Editing a minibinder against a bacteriophage CI repressor

The target is a bacteriophage CI repressor protein from Bacteroidales, possibly a single domain of it.

Target sequence: MEKKDILESLVNYYTNGNKAKFAAKLGIKPQTINTWLGRNSFDIELIYSKCEYLSGDWLLSGGEGEMLRATKIIKADNGSIVTGDNSSVHGNATNVTLADVAVMQERIKSLEALLEEKERLIRVYEKMNK

Starting binder sequence: MSKEKVKEARRMANEAKRLFEEAKRNPDRLDEYEKKINMLIYRSLRTLGYSEDEIFEFFRAHRRSQ

Nothing here was measured: every structure and every effect on binding is a model's prediction.

Each mutant is compared with the reference, the best design so far, beginning with the starting binder. In the binder's first helix, Arg10 forms salt bridges with target Glu119 and Glu126 and rests on Ile122, close to the like-charged Arg123. What should we expect from Arg10Asp? Binding is likely impaired. The model cannot place this mutant reliably, but an acid facing glutamates would plausibly turn attraction into repulsion.

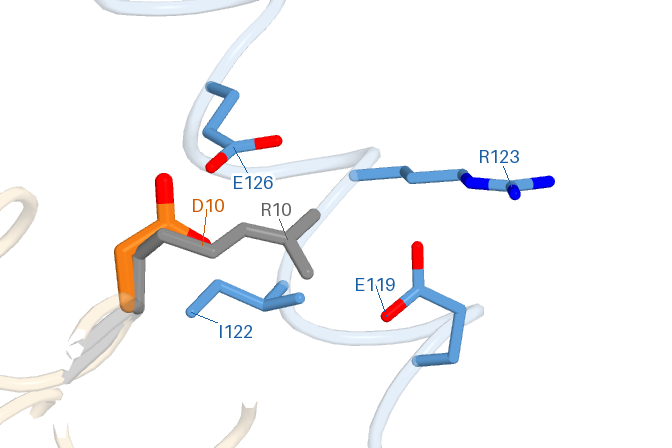
Arg10Asp on the reference pose near target Glu119, Ile122, Arg123 and Glu126, with the old side chain gray, the new one orange and target residues blue. Each close-up shows one of several predicted models, with close polar atoms joined by dashes; the text counts only contacts that most of the models share.

In a binder loop, Pro27 grazes target Met104, and Asp28 has no lasting contact. Do Pro27Leu and Asp28Glu improve binding, or are they a liability? They are a predicted liability, leaving the binder's position uncertain. The old contacts explain little, though proline may help hold the turn between helices.

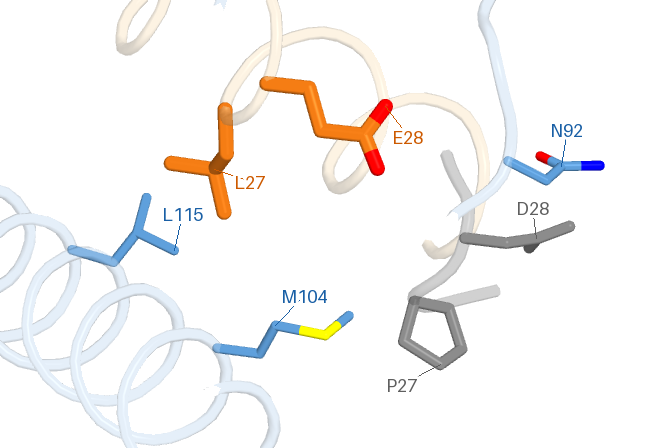
Pro27Leu and Asp28Glu on the reference pose, with target Asn92, Met104 and Leu115.

The binder's Phe20, in the first helix, lies against target Ile108, Leu111, Glu112 and Leu115, while Met39, in the second, meets target Leu60 and Ser61. Does binding improve with Phe20Ala and Met39Leu? No, it is predicted to decline, and no dependable arrangement emerges. Alanine probably leaves a hydrophobic patch uncovered, although the branched leucine could also fit poorly.

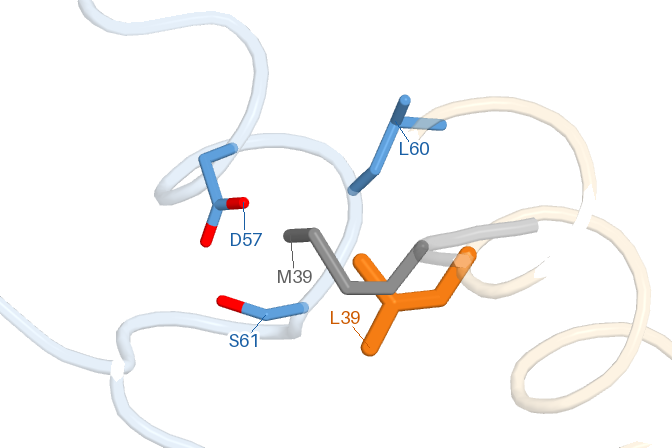
Met39Leu with target Asp57, Leu60 and Ser61.

Pro27Phe and Met39Glu revisit the contacts with target Met104 and with Leu60 and Ser61, and Arg43Ala replaces a second-helix salt bridge partner of target Asp57. What is the expected result? Binding is likely much impaired, and the model is unsure where the binder sits. A charge beside leucine, a lost salt bridge and an altered turn could each contribute.

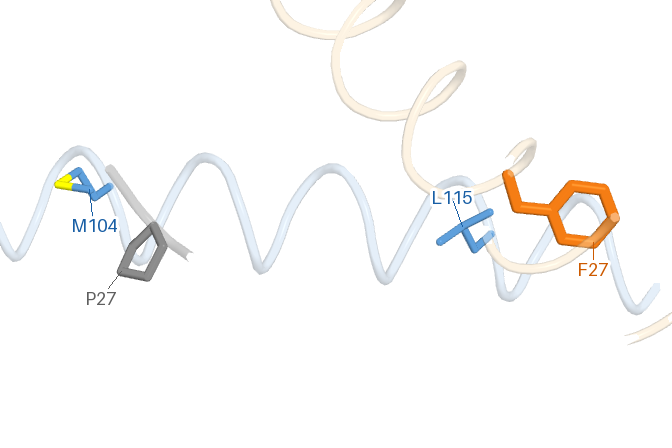
Pro27Phe on the reference pose, with target Met104 and Leu115.

Arg10Lys and Arg43Lys change the binder arginines that pair with target Glu119, Glu126 and Asp57, while Glu32Asn changes a second-helix residue with no regular partner. Help or hindrance? Neither, as predicted binding is about the same, so the reference stays. In a shifted pose, Lys10 keeps target Ile122 and Glu126, Lys43 pairs with target Glu45, and Asn32 remains free. Retaining positive charge may be what makes these swaps tolerable.

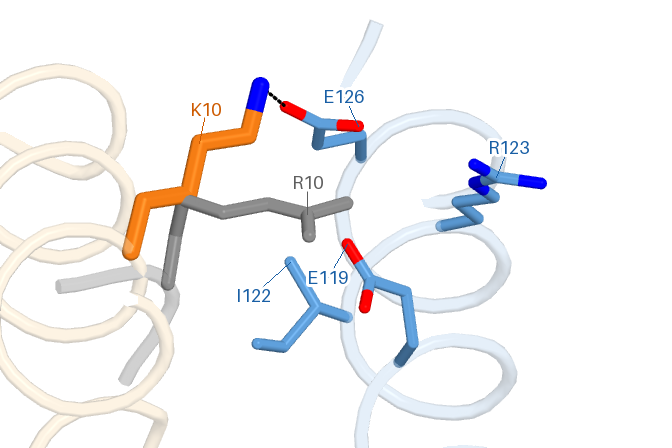
Arg10Lys with target Glu119, Ile122, Arg123 and Glu126.

In the binder's third helix, Glu52 touches target Tyr48, hydrogen bonds to the backbone of Gly56 and Asp57, and pairs with Arg69. Does Glu52Asp bind better? No, the prediction is on a par, and the edit is left behind. Asp52 still reaches target Tyr48, Gly56 and Arg69, though without the salt bridge or the Asp57 bond. A new pairing of binder Arg43 with target Glu64 may compensate.

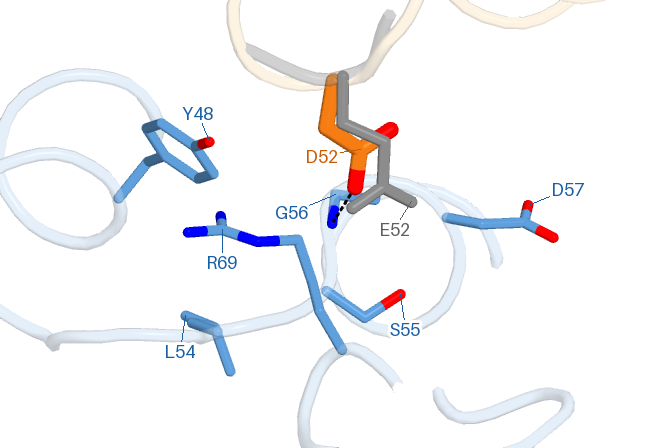
Glu52Asp with target Tyr48, Gly56, Asp57 and Arg69.

The binder's Val6, in the first helix, sits against target Tyr125 and Glu126, beside the salt bridges of binder Arg10. How should Val6Ala with Arg10His fare? Binding is likely far weaker, with no trustworthy placement. Alanine offers less surface and histidine is short and mostly uncharged, so either could loosen this end of the interface.

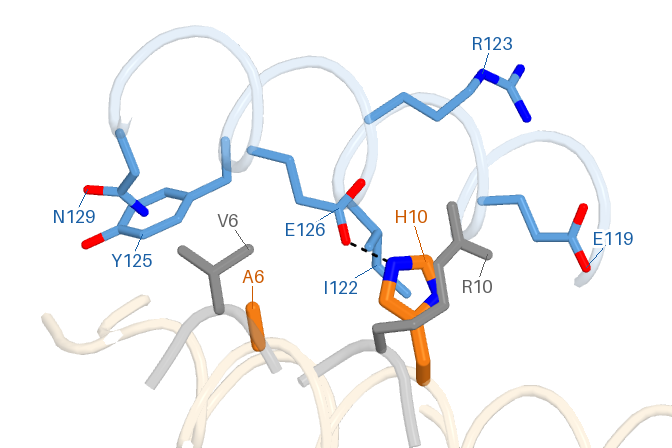
Val6Ala and Arg10His with target Glu119, Ile122, Arg123, Tyr125, Glu126 and Asn129.

Phe20Ile changes the ring over target Leu111 and its neighbors, and Pro27Gln changes the loop near target Met104. With them comes Arg63Gln, at a third-helix residue that pairs with target Glu45 and bonds through backbone to Ser110. Are they an asset or a liability? The model calls them a liability and cannot settle the complex. Isoleucine may cover less than a ring does, but every mutant lacking Pro27 has also suffered, so the cause stays open.

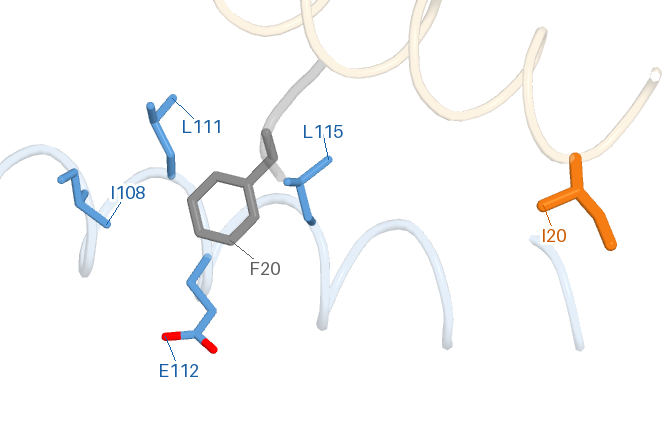
Phe20Ile on the reference pose, with target Ile108, Leu111, Glu112 and Leu115.

The binder's His62, in the third helix, leans on target Glu117. Does His62Phe improve binding? No, predicted binding declines and the docking becomes doubtful. Phenylalanine keeps a ring but has no polar atoms to offer a glutamate, which may be the cost.

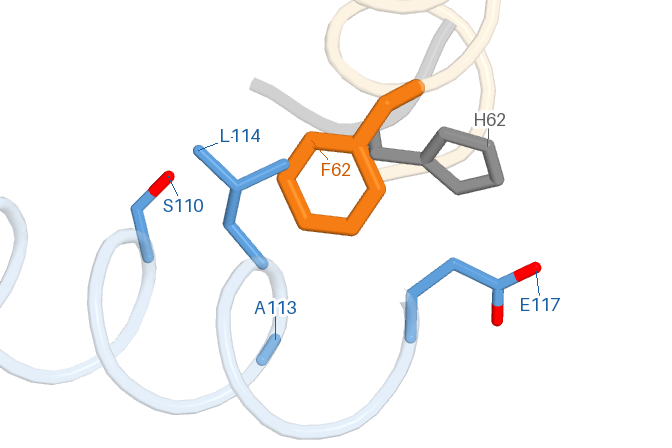
His62Phe with target Ser110, Ala113, Leu114 and Glu117.

The first-helix binder residues Ala9 and Ala16 only brush target Ile122 and Leu115, respectively. What should Ala9Arg and Ala16Tyr do? Binding is likely comparable, and neither edit is kept. The binder adopts a different pose, yet the larger side chains still only skim the same residues, apparently adding little useful surface.

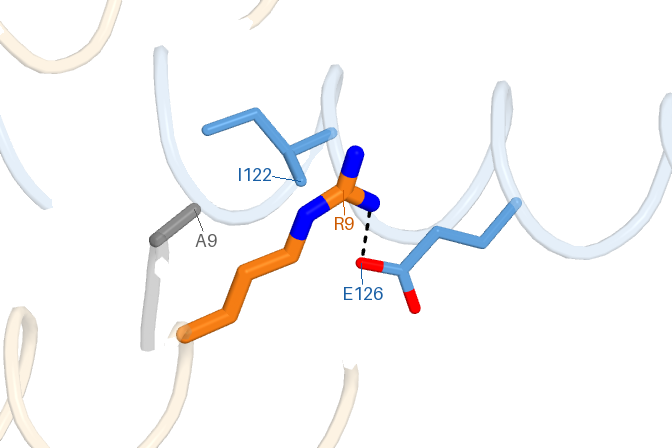
Ala9Arg with target Ile122 and Glu126, the old binder laid onto the new pose.

Return to binder His62 and its contact with target Glu117. Is His62Arg a gain or a liability? It is a predicted gain, and this mutant becomes the reference. The pose shifts and Arg62 lies against target Leu114. Binder Asp31 gains a salt bridge to target Arg69 and binder Lys35 bonds to the backbone of target Tyr48, while binder Tyr42 and Arg43 leave target Asp57. The benefit may come from this reseating as much as from the arginine's own contact.

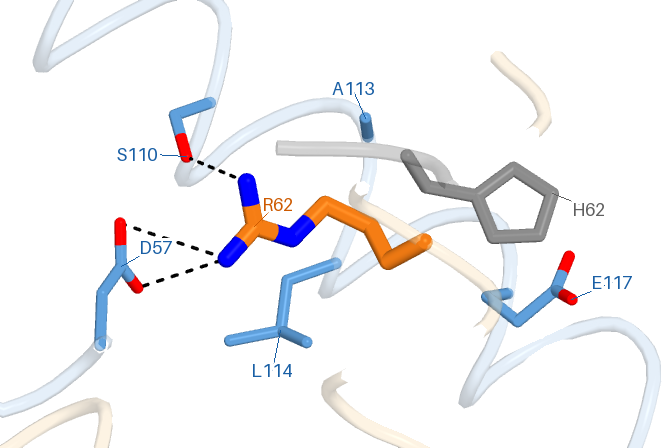
His62Arg with target Asp57, Ser110, Ala113, Leu114 and Glu117.

In this reference, binder Val6 still meets target Tyr125 and Glu126, and binder Arg43 pairs with target Glu45. Do Val6Tyr and Arg43His bind better? No, binding is expected to decline. Tyr6 touches target Tyr125 and hydrogen bonds to Asn129, but binder Met1 and Lys3 lose those same partners. His43 makes a hydrogen bond in place of the salt bridge. Crowding at the binder's tip and weaker charge pairing are both plausible causes.

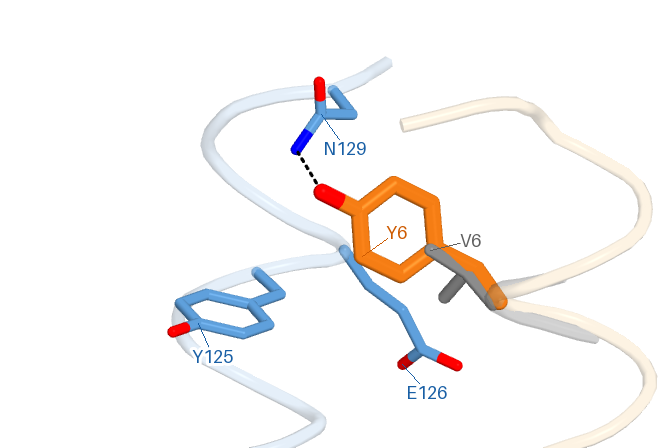
Val6Tyr with target Tyr125, Glu126 and Asn129.

Val6Ile alters the same contact with target Tyr125 and Glu126, and Arg63Asn replaces a residue now paired with target Glu64. What is the forecast? Binding is likely improved, and both edits carry forward. Ile6 keeps its partners and adds target Asn129, Asn63 hydrogen bonds to target Glu64, and binder Ile41 reaches target Lys118. A modest increase in size may suit position 6, though the two edits cannot be separated.

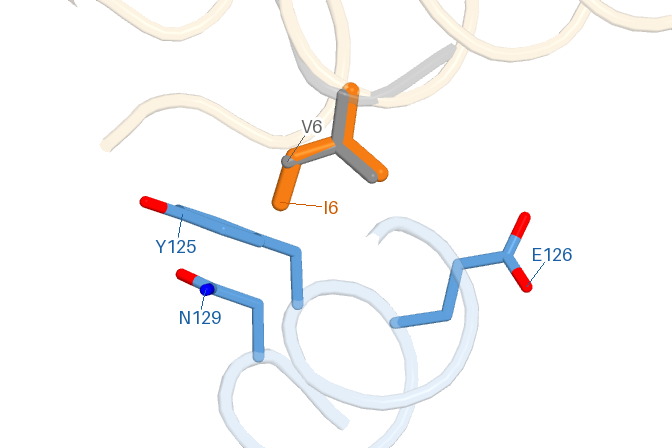
Val6Ile with target Tyr125, Glu126 and Asn129.

The binder's Ala13, in the first helix, touches target Lys118, while Phe58, in the third, spreads over target Leu114, Glu117, Lys118 and Leu121. Do Ala13Leu and Phe58Leu help or hurt? They help in the prediction, and both join the reference. Leu13 reaches target Lys118, Glu119 and Ile122, whereas Leu58 has no persistent contact. Binder Glu52 also gains a salt bridge to the target's Lys3. Better filling at position 13 may outweigh the lost ring, but neither edit is tested alone.

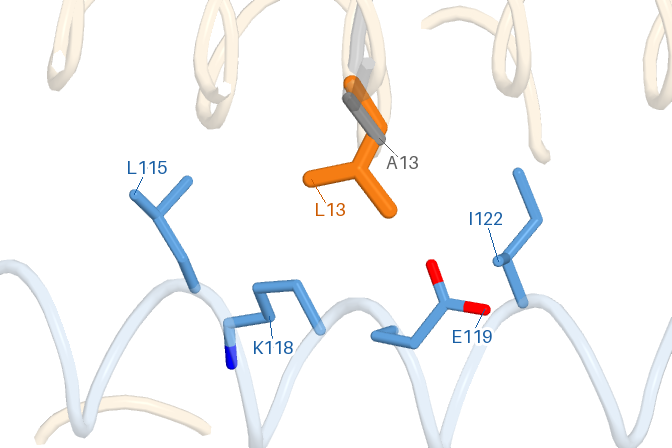
Ala13Leu with target Leu115, Lys118, Glu119 and Ile122.

In the binder's first helix, Lys17 pairs with target Glu119, and in its second, Tyr42 covers target Ile44, Glu45 and Leu60. Does binding improve with Lys17Arg and Tyr42Asp? No, it is predicted to fall sharply. Arg17 keeps the salt bridge, but Asp42 disengages, the pose shifts, and the links from binder Asp31 and Lys35 to target Arg69 and Tyr48 disappear. The likelier culprit is a small acid replacing a ring beside hydrophobic residues and a glutamate.

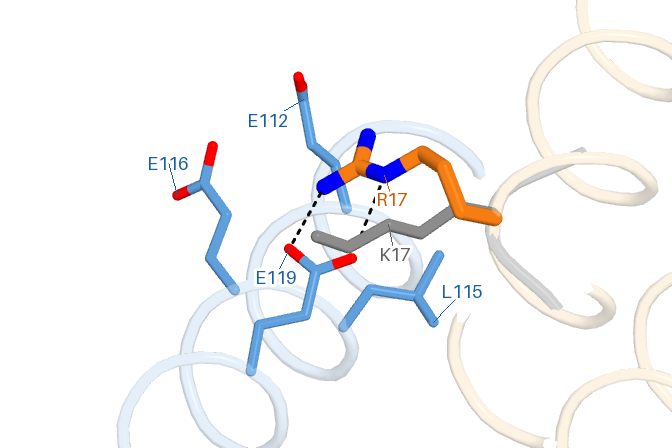
Lys17Arg with target Glu112, Leu115, Glu116 and Glu119, the old binder laid onto the new pose.

Leu30 in the binder's second helix contacts target Met104, Arg107 and Ile108. Tyr50, in the following loop, both rests on and hydrogen bonds to target Tyr125. What should we expect from Leu30Ile and Tyr50Gly? Binding is likely much impaired. Ile30 retains only target Arg107, and Gly50 makes no lasting contact. Packing thins at both ends of the target's long helix, and glycine may also loosen the loop.

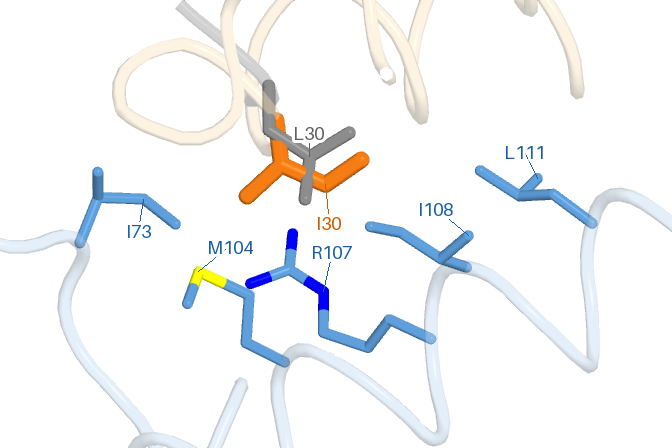
Leu30Ile with target Ile73, Met104, Arg107, Ile108 and Leu111.

Binder Phe20 covers the patch around target Leu111, and binder Lys35 touches target Tyr48 and bonds to the backbone there and at Cys51. Binder Arg62 now pairs with target Glu117, touches Leu114 and bonds to the Ser110 backbone. Are Phe20Tyr, Lys35Arg and Arg62His an asset or a liability? They are a predicted asset, and all three are kept. Tyr20 preserves the ring's contacts, while Arg35 rests on target Tyr48 without the backbone bonds. The restored His62 meets target Ala113 and Leu114 and hydrogen bonds to Glu117, and binder Met39 regains target Leu60. The contacts single out no cause, and since arginine earlier outperformed histidine, the reversal may simply be tolerated here.

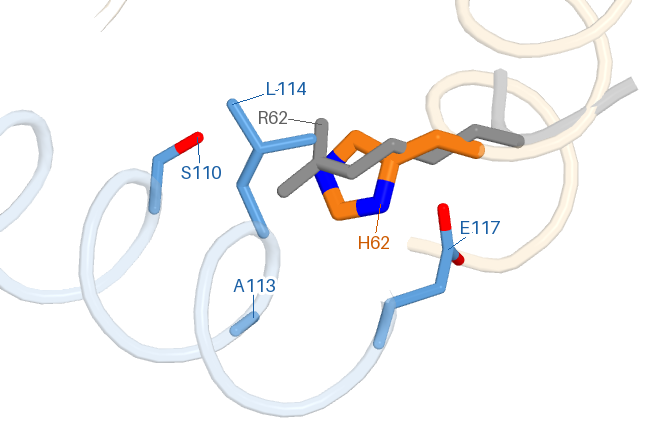
Arg62His with target Ser110, Ala113, Leu114 and Glu117.

Binder Ala16 skims target Leu115, binder Glu52 pairs with the target's Lys3, and binder His62 bonds to target Glu117. Do Ala16Asn, Glu52Ala and His62Ala improve binding? No, a large decline is predicted, with no reliable model of the complex. The alanines remove polar links to separate parts of the target, which could explain it, although Asn16 may contribute.

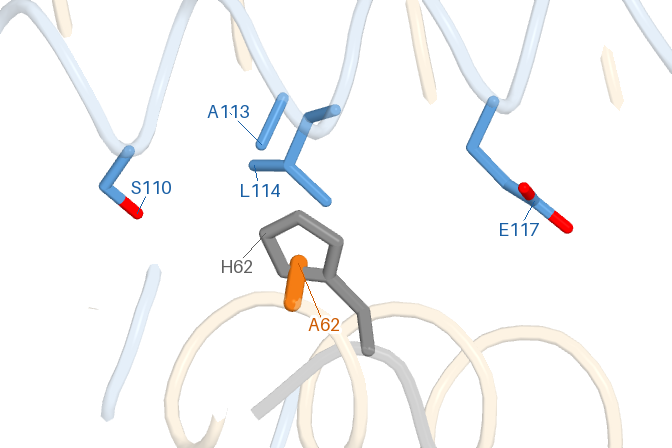
His62Ala with target Ser110, Ala113, Leu114 and Glu117.

The binder's own Lys3, in the first helix, touches target Asn129, and binder Arg10 still bridges target Glu119 and Glu126. How should Lys3Thr with Arg10Tyr fare? Binding is likely far weaker, and the binder's placement is uncertain. Thr3 may play a part, but every mutant without a positive charge at position 10 has done poorly.

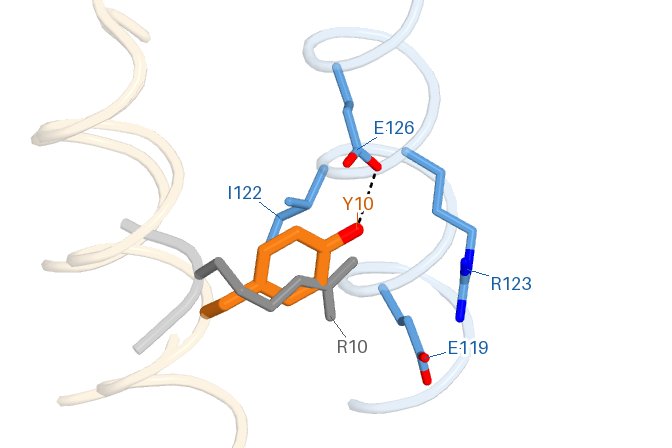
Arg10Tyr with target Glu119, Ile122, Arg123 and Glu126.

The best design overall is therefore the mutant that introduced Phe20Tyr, Lys35Arg and Arg62His. It differs from the start by Val6Ile, Ala13Leu, Phe20Tyr, Lys35Arg, Phe58Leu and Arg63Asn. Its predicted binding is far better than the starting binder's, and its interface is modelled with confidence.

Final binder sequence: MSKEKIKEARRMLNEAKRLYEEAKRNPDRLDEYERKINMLIYRSLRTLGYSEDEIFELFRAHNRSQ

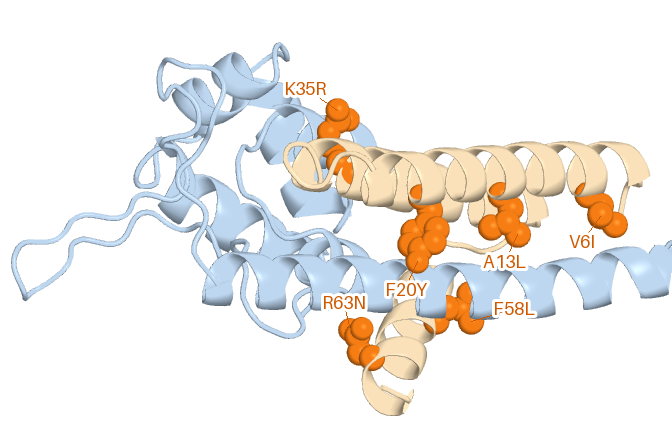
The final complex, with the target pale blue, the binder pale orange and the side chains that differ from the start as orange spheres.

So what does this target want? Along its long helix, from Met104 to Asn129, the predictions favor continuous hydrophobic cover. The binder supplies leucine at 30, an aromatic ring at 20, leucine at 13, a medium-sized branched side chain at 6 and tyrosine at 50. They also favor polar partners for that helix's glutamates: arginine or lysine at binder position 10 for target Glu119 and Glu126, a positive residue at 17 for Glu119, and histidine or arginine at 62 near Glu117.

On the target's other surface, around Ile44, Glu45, Tyr48 and Leu60, the favored designs keep binder Met39, Tyr42 and a positive residue at 43. Binder acids at 31 and 52 meet the target's Arg69 and Lys3.

The predictions argue against acids at binder positions 10, 39 and 42, shrinking 6, 20 or 50, placing a bulky ring at 6, putting phenylalanine or alanine at 62, and replacing Pro27. Most of these preferences come from combined edits and are tentative. Only the costs of Arg10Asp and His62Phe, the benefit of His62Arg and the neutrality of Glu52Asp are predicted in isolation.